# Nanobody design against an ArnR1-like winged helix-turn-helix protein

The target is an ArnR1-like winged helix-turn-helix domain-containing protein from candidate division MSBL1.

Target sequence: MRRSKYEVVRDILALAGERSSLSKSKIKRKVGLNYTQVEKYISHLQDKGILLEGREGNPETKYKVSEKGRELKEKLDDVTDYL

Starting nanobody, numbered sequentially rather than by an antibody scheme: QVQLVESGGGLVQPGGRLRLSCAASGFIQVPAPFQWYRQSPGTERELVAAINTEAYGPDYGDSVKGRFTISRDNAKTTVYLEMNSLKPEDTATYYCSAPVEFRKYWGRGTQVTVSS

Modelled complex:
């Protein structure tokens, strides 16, 4: 059974607990996406201002969840309670 | 086509203040999200501040929270970074940036130097 786009986004945002930063590698591994999917989700989430590049870096860029992204995660978690 | 141009950098003493501006052309309005980054030589570029639509509050890097404020003008054609209580560690080139149609656009940067 395939996850909805909202479930995938919720899973991505859940990785950004407390002080965790996100990387493409972490998202790929933990959410179970291929690199093409990771690129598309990150690109969309950046375009909507849900993810921000926190620090451009070696070996890879780290992403932060924005204030908008945090609020979205709360709303997605709330919706999950009805399912 | 998108162009971002920073201005307002300069030399200030510790405890001073500066206001940076970022003019955006090629848009009807400044995109949301819109960000300020900074980079010192030998370091990685880091997020300073970000603004989204009016429905959401801004985001700040931990080292500048409470000292810097990001805002937009009413016409939404210019984004500002108000910098207060400046410290030597704030010395960097400051860049504005925006993702537009899945591409990231950058300005050329404006230098801020905080020194006695």

All structures and outcomes here come from computed predictions, with no measured affinity behind them.

## Round 1

Once p.Phe102Asp + p.Lys104Thr is made, the binder is predicted to grip the target more loosely than the incumbent, which is the starting design. In the binder's CDR3, Phe102 rests against target helix residues Ser43, His44 and Asp47, while Lys104 forms a salt bridge with target Glu53. The variant has no reliable pose. Placing a carboxylate near Asp47 and removing the salt bridge could each hurt.

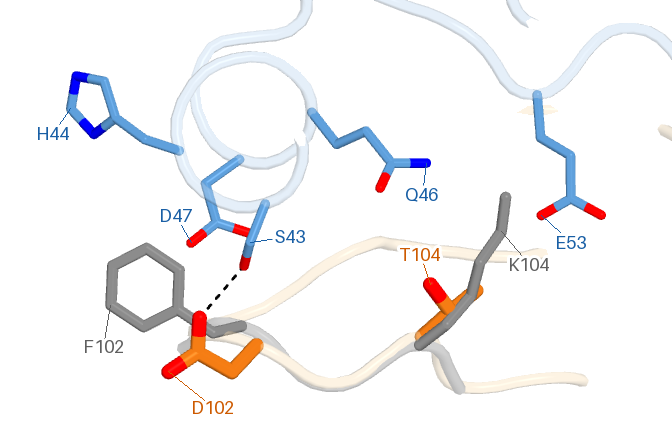
Close-up of p.Phe102Asp + p.Lys104Thr, with old side chains gray, new ones orange, and target residues including Asp47 and Glu53 blue. Here and below, any dashes link polar atoms that lie close in one sampled model; the description keeps to bonds found in a majority of the models.

## Round 2

Following p.Asp59Glu + p.Val100Asn, predicted binding is far weaker. Binder Asp59, in CDR2, touches target Leu52, Ser66 and Glu67, and hydrogen-bonds to the Glu67 backbone despite their like charges. Binder Val100 only grazes target Asp47. Glutamate keeps the repulsion and may be too long for that hydrogen bond, though the modelled complex is too uncertain to show this.

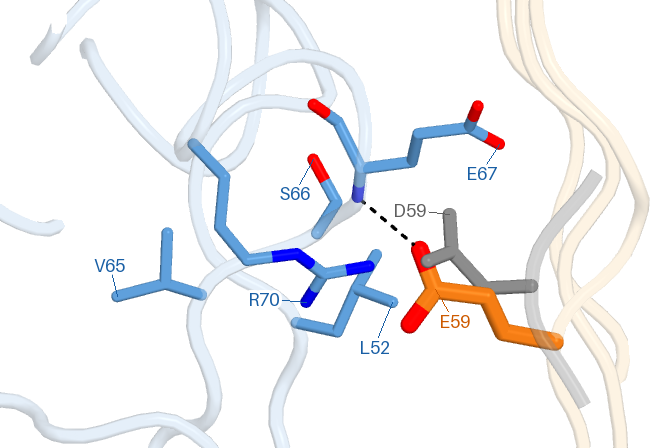
The p.Asp59Glu mutation beside target Leu52, Ser66, Glu67 and Arg70.

## Round 3

In brief, the prediction for p.Pro33Trp + p.Tyr56Lys is much worse. Pro33 in the binder's CDR1 sits against target loop residue Gly49, and Tyr56 in CDR2 lies on target Lys68 and Glu71. The variant cannot be placed with confidence. Tryptophan may crowd the loop, while lysine gives up an aromatic surface and brings positive charge toward Lys68.

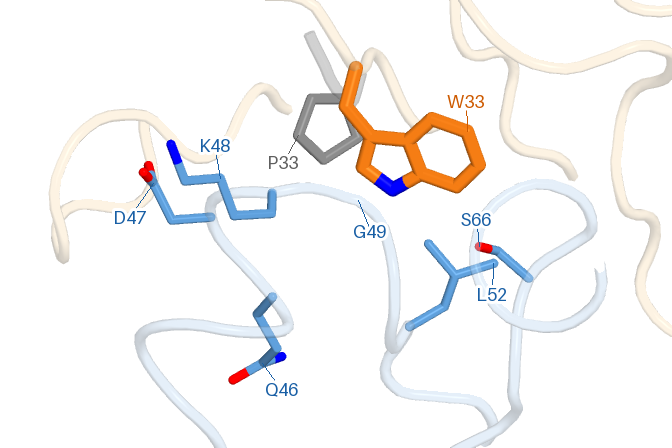
The p.Pro33Trp mutation with target Asp47, Lys48, Gly49 and Leu52.

## Round 4

With p.Pro33Ile + p.Phe102Leu in place, the binder is expected to hold the target more loosely than the incumbent does. The side chains that faced target Gly49 and the Ser43, His44 and Asp47 patch stay hydrophobic, yet no dependable pose emerges. Leucine may be a poor substitute for a flat ring on this helix, although isoleucine could also be responsible.

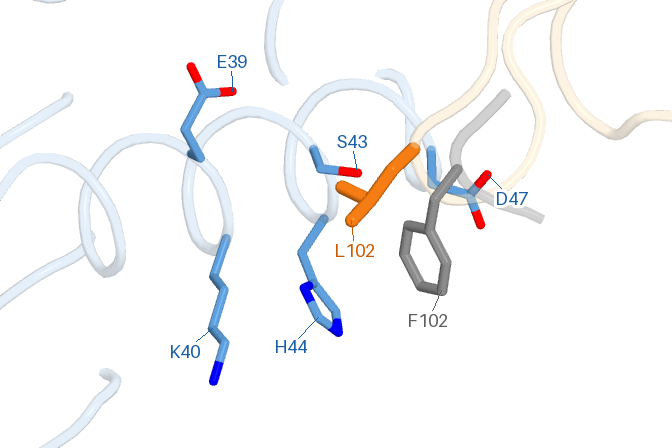
The p.Phe102Leu mutation laid onto the incumbent's pose, near target Ser43, His44 and Asp47.

## Round 5

Following p.Asp59Ser + p.Phe102Tyr, the nanobody is predicted to bind much more weakly. Serine removes a charge near target Glu67, but offers less reach toward target Leu52 and Ser66. Tyrosine preserves the ring that lies against target His44 and adds a hydroxyl. Without a trustworthy structure, the two effects cannot be separated.

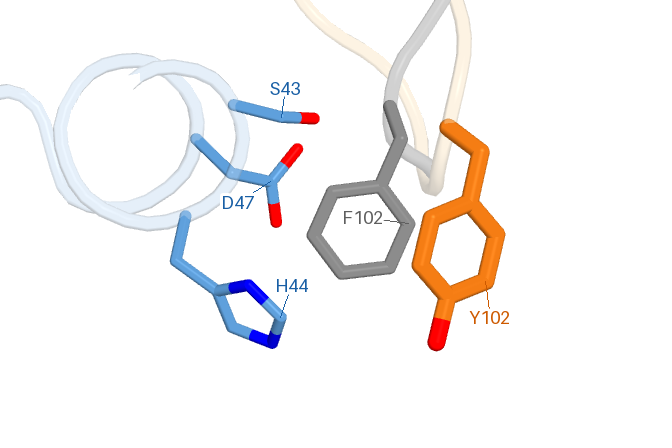
The p.Phe102Tyr mutation overlaid on the incumbent's pose, with target Ser43, His44 and Asp47.

## Round 6

The computed verdict on p.Pro33Leu + p.Asp59Ala is far worse. Leucine needs more room than proline beside target Gly49. Alanine cannot make a side-chain hydrogen bond to the target's Glu67 backbone and has little surface to offer Leu52. The new contacts are unresolved, so crowding at one site and a gap at the other are only possibilities.

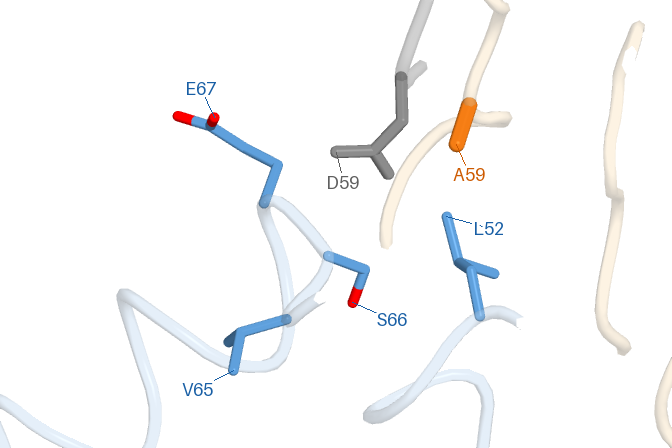
The p.Asp59Ala mutation with target Leu52, Val65, Ser66 and Glu67.

## Round 7

Once p.Asn52Gln + p.Asp59Tyr is made, the modelled grip is far looser than the incumbent's. Binder Asn52, in CDR2, hydrogen-bonds to the backbone of target Gly49 and leans on Lys68. Glutamine's extra methylene may push the amide out of register. Tyrosine meanwhile replaces the acid near target Glu67 with a large ring, but no convincing pose reveals what either does.

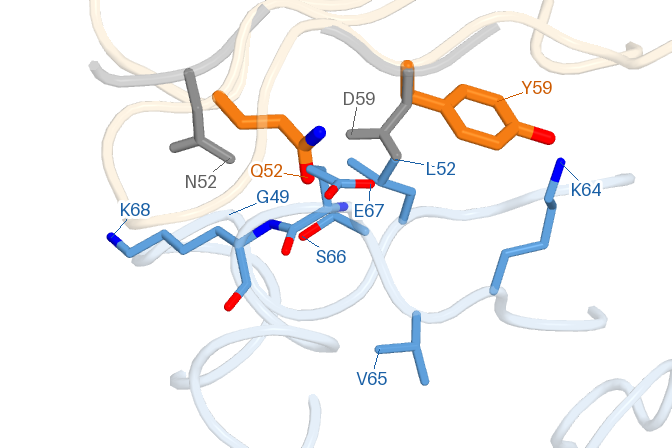
The p.Asn52Gln + p.Asp59Tyr pair on the incumbent's pose, with target Gly49, Leu52, Glu67 and Lys68.

## Round 8

After p.Asn52Leu + p.Phe102Trp, binding is expected to be much weaker. Leucine has no polar side-chain group to continue the hydrogen bond to target Gly49, and tryptophan may be too bulky where phenylalanine meets target Ser43, His44 and Asp47. Both explanations are chemical inferences, since the binder's placement is uncertain.

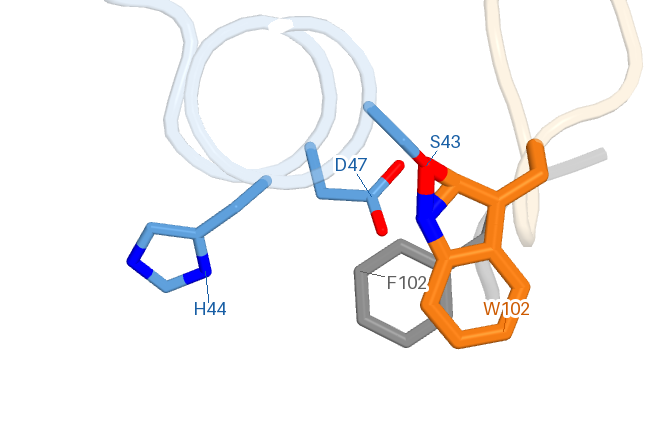
The p.Phe102Trp mutation beside target Ser43, His44 and Asp47.

## Round 9

Summed up, p.Gly57Ser + p.Glu101Tyr is predicted to be far worse. Binder Gly57 just brushes target Glu67, and binder Glu101 hydrogen-bonds to target Asp47 through its own backbone. These contacts do not explain so large a loss, and the variant yields no reliable replacements. The CDR2 loop may need glycine's small size or conformational freedom.

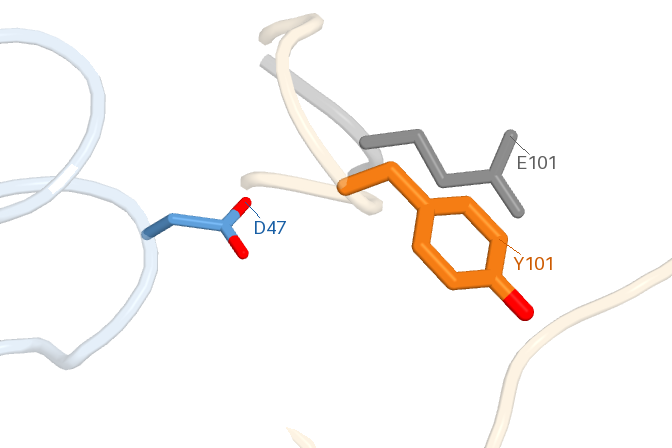
The p.Glu101Tyr mutation laid onto the incumbent's pose, next to target Asp47.

## Round 10

With p.Tyr56Phe + p.Phe102Tyr made, the binder is predicted to grip far more loosely than the incumbent. The ring facing target Lys68 and Glu71 loses a hydroxyl, and the ring facing target Ser43, His44 and Asp47 gains one. No clear binding pose results. The hydroxyl of binder Tyr56 may suit its charged neighbors, but this pair does not isolate it.

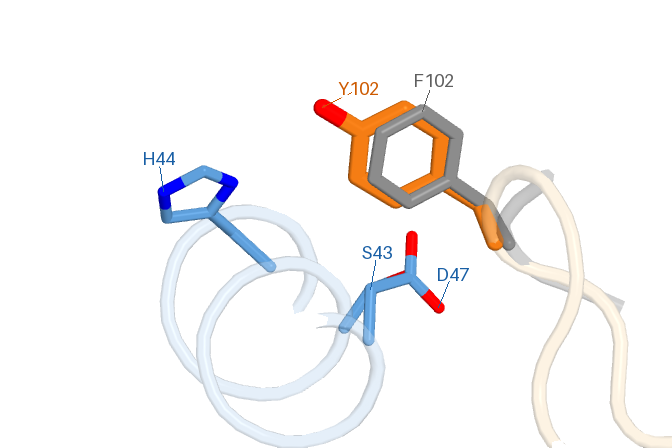
The p.Phe102Tyr mutation with target Ser43, His44 and Asp47.

## Round 11

Following p.Asp59Ala + p.Phe102Glu, computed binding is far weaker. Alanine trims the side chain that meets target Leu52, Ser66 and Glu67, while glutamate exchanges an aromatic ring for a negative charge near target Asp47. Lost packing and repulsion are plausible causes, although the model settles on no credible complex.

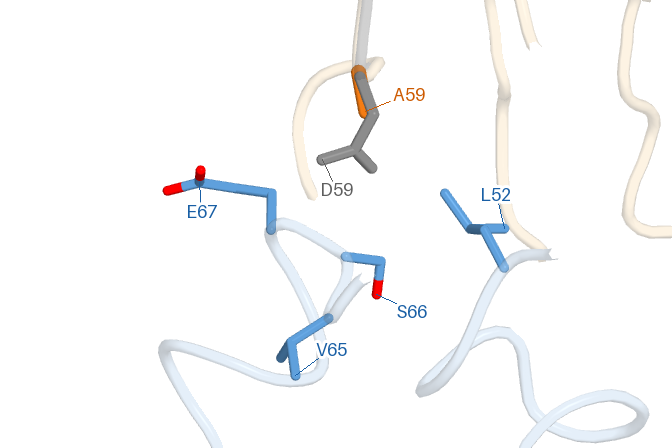
The p.Asp59Ala mutation on the incumbent's pose, with target Leu52, Ser66 and Glu67.

## Round 12

Put briefly, the prediction for p.Ala50Tyr + p.Phe102Ser is much worse. Ala50 in the binder's CDR2 already touches target strand residue Leu52, so tyrosine may not fit there. Serine probably leaves much of the target's Ser43, His44 and Asp47 patch uncovered. There is no dependable structure against which to check either idea.

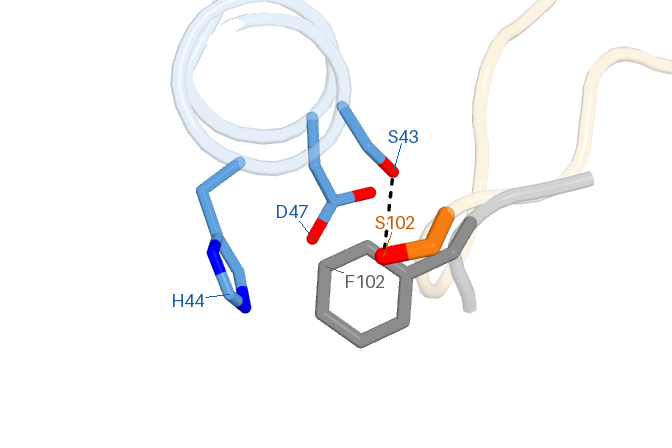
The p.Phe102Ser mutation beside target Ser43, His44 and Asp47.

## Round 13

Once p.Glu101Tyr + p.Lys104Tyr is made, the expected hold on the target is much looser than the incumbent's. Tyrosine at binder position 101 could in principle keep the backbone hydrogen bond to target Asp47, but at 104 it cannot form the salt bridge with target Glu53. That loss may contribute, though the pose is unresolved. The starting design remains the incumbent, with no mutation carried forward so far.

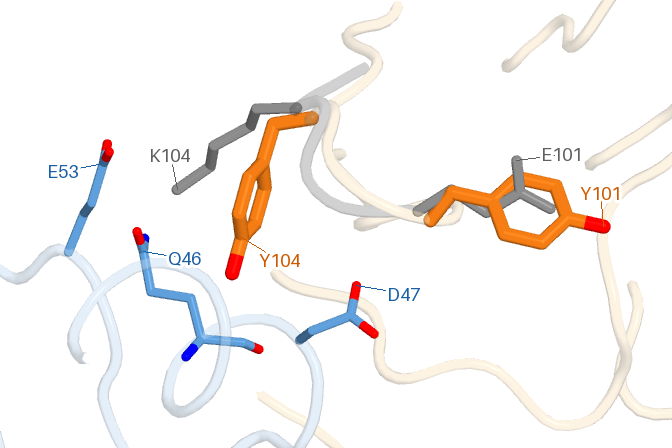
The p.Glu101Tyr + p.Lys104Tyr pair on the incumbent's pose, with target Gln46, Asp47 and Glu53.

## Round 14

Following p.Pro33Val + p.Phe102Tyr, the nanobody is predicted to bind far more strongly, and both mutations pass into a new incumbent. Binder Val33 sits against target Gly49 as proline did. Binder Tyr102 keeps the packing against target Ser43, His44 and Asp47, along with its backbone hydrogen bond to Asp47. Elsewhere, binder Ala32 gains contact with target Lys48, and binder Arg45 loses its packing against target Glu56.

These modest changes do not fully explain the gain. Replacing rigid proline with compact valine may let CDR1 settle closer to the target. The same Tyr102 appears in the poorly ranked variants of rounds 5 and 10, so its partner mutation evidently matters, but neither change is tested alone.

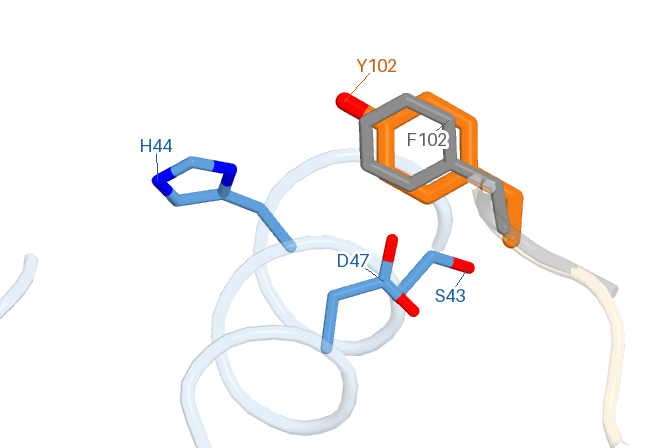
The p.Phe102Tyr mutation alongside target Ser43, His44 and Asp47.

## Round 15

The computed verdict on p.Gln35Trp + p.Pro99His is far worse, and the incumbent stands. In that design, binder Gln35 only skims target Leu52, while Pro99 in CDR3 rests on target Gln46 and Asp47. Both replacements are bulkier, and histidine also removes proline's restraint on the loop. Crowding or a reshaped CDR3 could explain why the variant lacks a reliable pose.

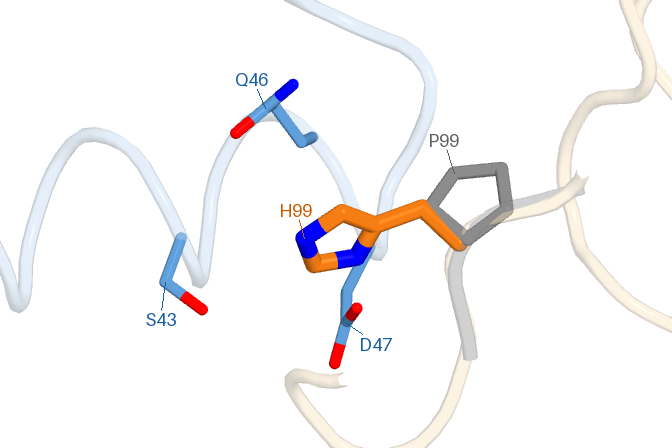
The p.Pro99His mutation with target Ser43, Gln46 and Asp47.

## Round 16

Once p.Asp59Tyr + p.Glu101Lys is made, the binder is predicted to grip more tightly than the incumbent, and both mutations are kept. Binder position 59 gives up its contacts with target Ser66 and Glu67, as well as a salt bridge to target Arg70 present in the incumbent. Tyr59 instead lies against target Leu52 and Lys64, and the like-charge pairing with Glu67 disappears. Target Glu67 now touches binder Tyr56 and hydrogen-bonds to the backbone of binder Gly57.

Binder Lys101 retains the backbone hydrogen bond to target Asp47. Each mutation removes an acid near a target acid, so reduced repulsion may contribute at both sites. Since Tyr59 is accommodated here, suspicion for round 7 shifts toward p.Asn52Gln, although the backgrounds differ.

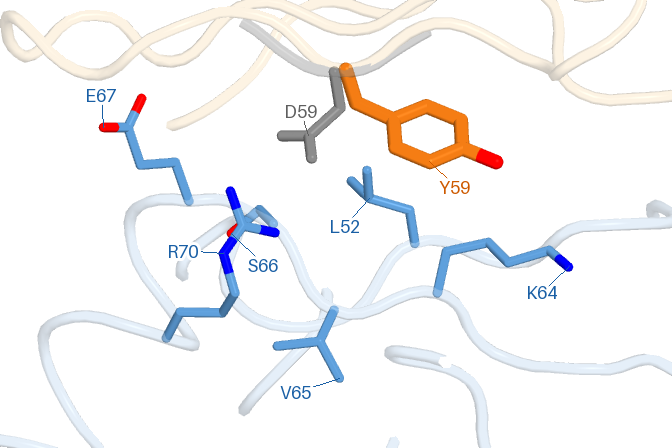
The p.Asp59Tyr mutation with target Leu52, Lys64, Glu67 and Arg70.

## Round 17

After p.Tyr56Lys + p.Tyr102Leu, predicted binding is much weaker, and neither mutation is kept. The binder loses one ring from target Glu67, Lys68 and Glu71, and another from target Ser43, His44 and Asp47. It can no longer be placed confidently. Together with rounds 3 and 4, this suggests that these helical surfaces favor aromatic side chains.

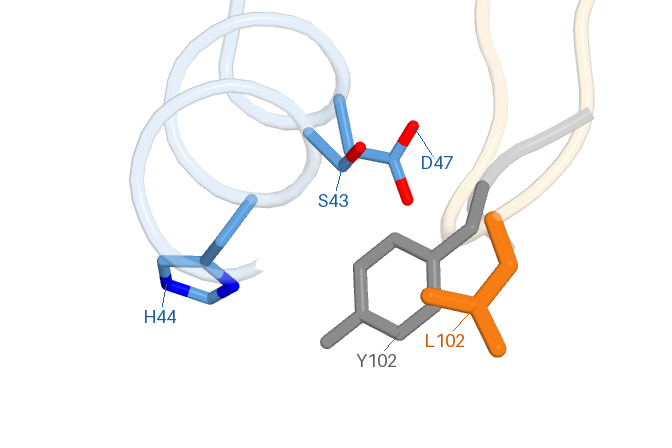
The p.Tyr102Leu mutation laid onto the incumbent's pose, near target Ser43, His44 and Asp47.

## Round 18

In a word, the prediction for p.Tyr56His + p.Gly57Ala is worse, so the incumbent stays. Binder His56 still lies against target Glu67 and Lys68, but meets Glu71 through a hydrogen bond in place of packing. Binder Ala57 hardly reaches Glu67 and loses the backbone hydrogen bond that glycine makes. The new polar contact apparently fails to offset the smaller ring, the lost bond, or both.

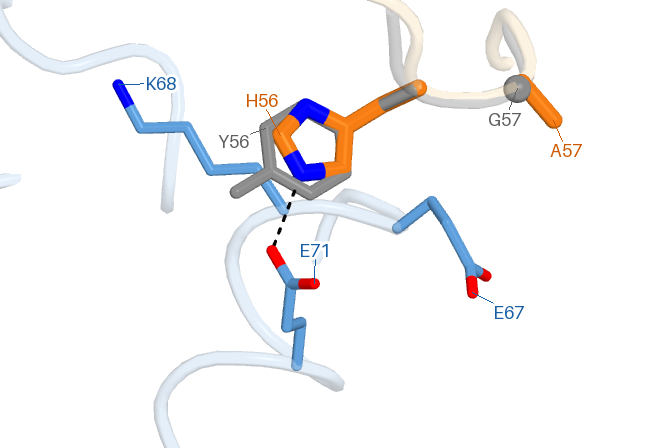
The p.Tyr56His + p.Gly57Ala pair with target Glu67, Lys68 and Glu71.

## The final design

The best design is the round 16 incumbent, p.Pro33Val + p.Asp59Tyr + p.Glu101Lys + p.Phe102Tyr. It is predicted to bind far better than the starting nanobody, and its interface is modelled with confidence.

Final sequence: QVQLVESGGGLVQPGGRLRLSCAASGFIQVPAVFQWYRQSPGTERELVAAINTEAYGPYYGDSVKGRFTISRDNAKTTVYLEMNSLKPEDTATYYCSAPVKYRKYWGRGTQVTVSS

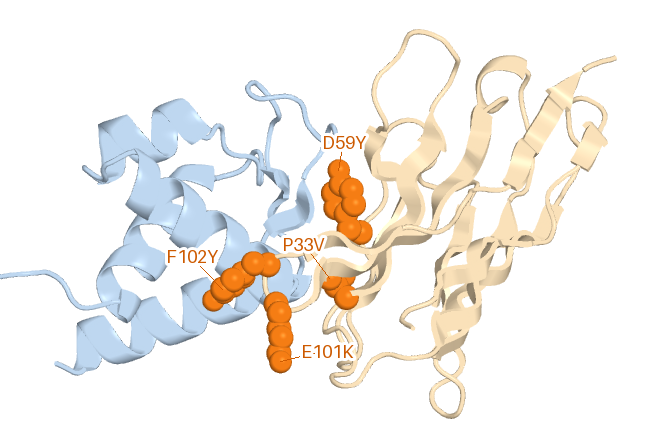
The whole final complex, with the target pale blue, the binder pale orange, and side chains that differ from the start as orange spheres.

## What this target wants from a binder

The predictions favor tyrosine at three binder positions: 102 against target Ser43, His44 and Asp47; 56 against target Glu67, Lys68 and Glu71; and 59 against target Leu52 and Lys64. They also favor compact binder residues nearby, with Val33 and Asn52 at target Gly49, Ala50 on target Leu52, Pro99 on target Gln46 and Asp47, and Gly57 offering its backbone to target Glu67.

The binder's framework, never mutated here, supplies much of the remaining modelled interface. Its Arg45 and Leu47 pair backbone to backbone with target Glu56 and Gly54, and its Tyr37 hydrogen-bonds to the backbone of target Glu53. Charges are matched locally: binder Lys104 pairs with target Glu53 and Glu56, binder Glu46 with target Arg55, and binder Glu54 with target Lys68.

The predictions disfavor acids facing target Asp47 or Glu67, loss of the rings at binder positions 56 and 102, side chains larger than valine at 33, added bulk at 50, 57 or 99, and replacement of binder Asn52 or Lys104. Because every round changes two residues, these preferences for individual positions remain inferences.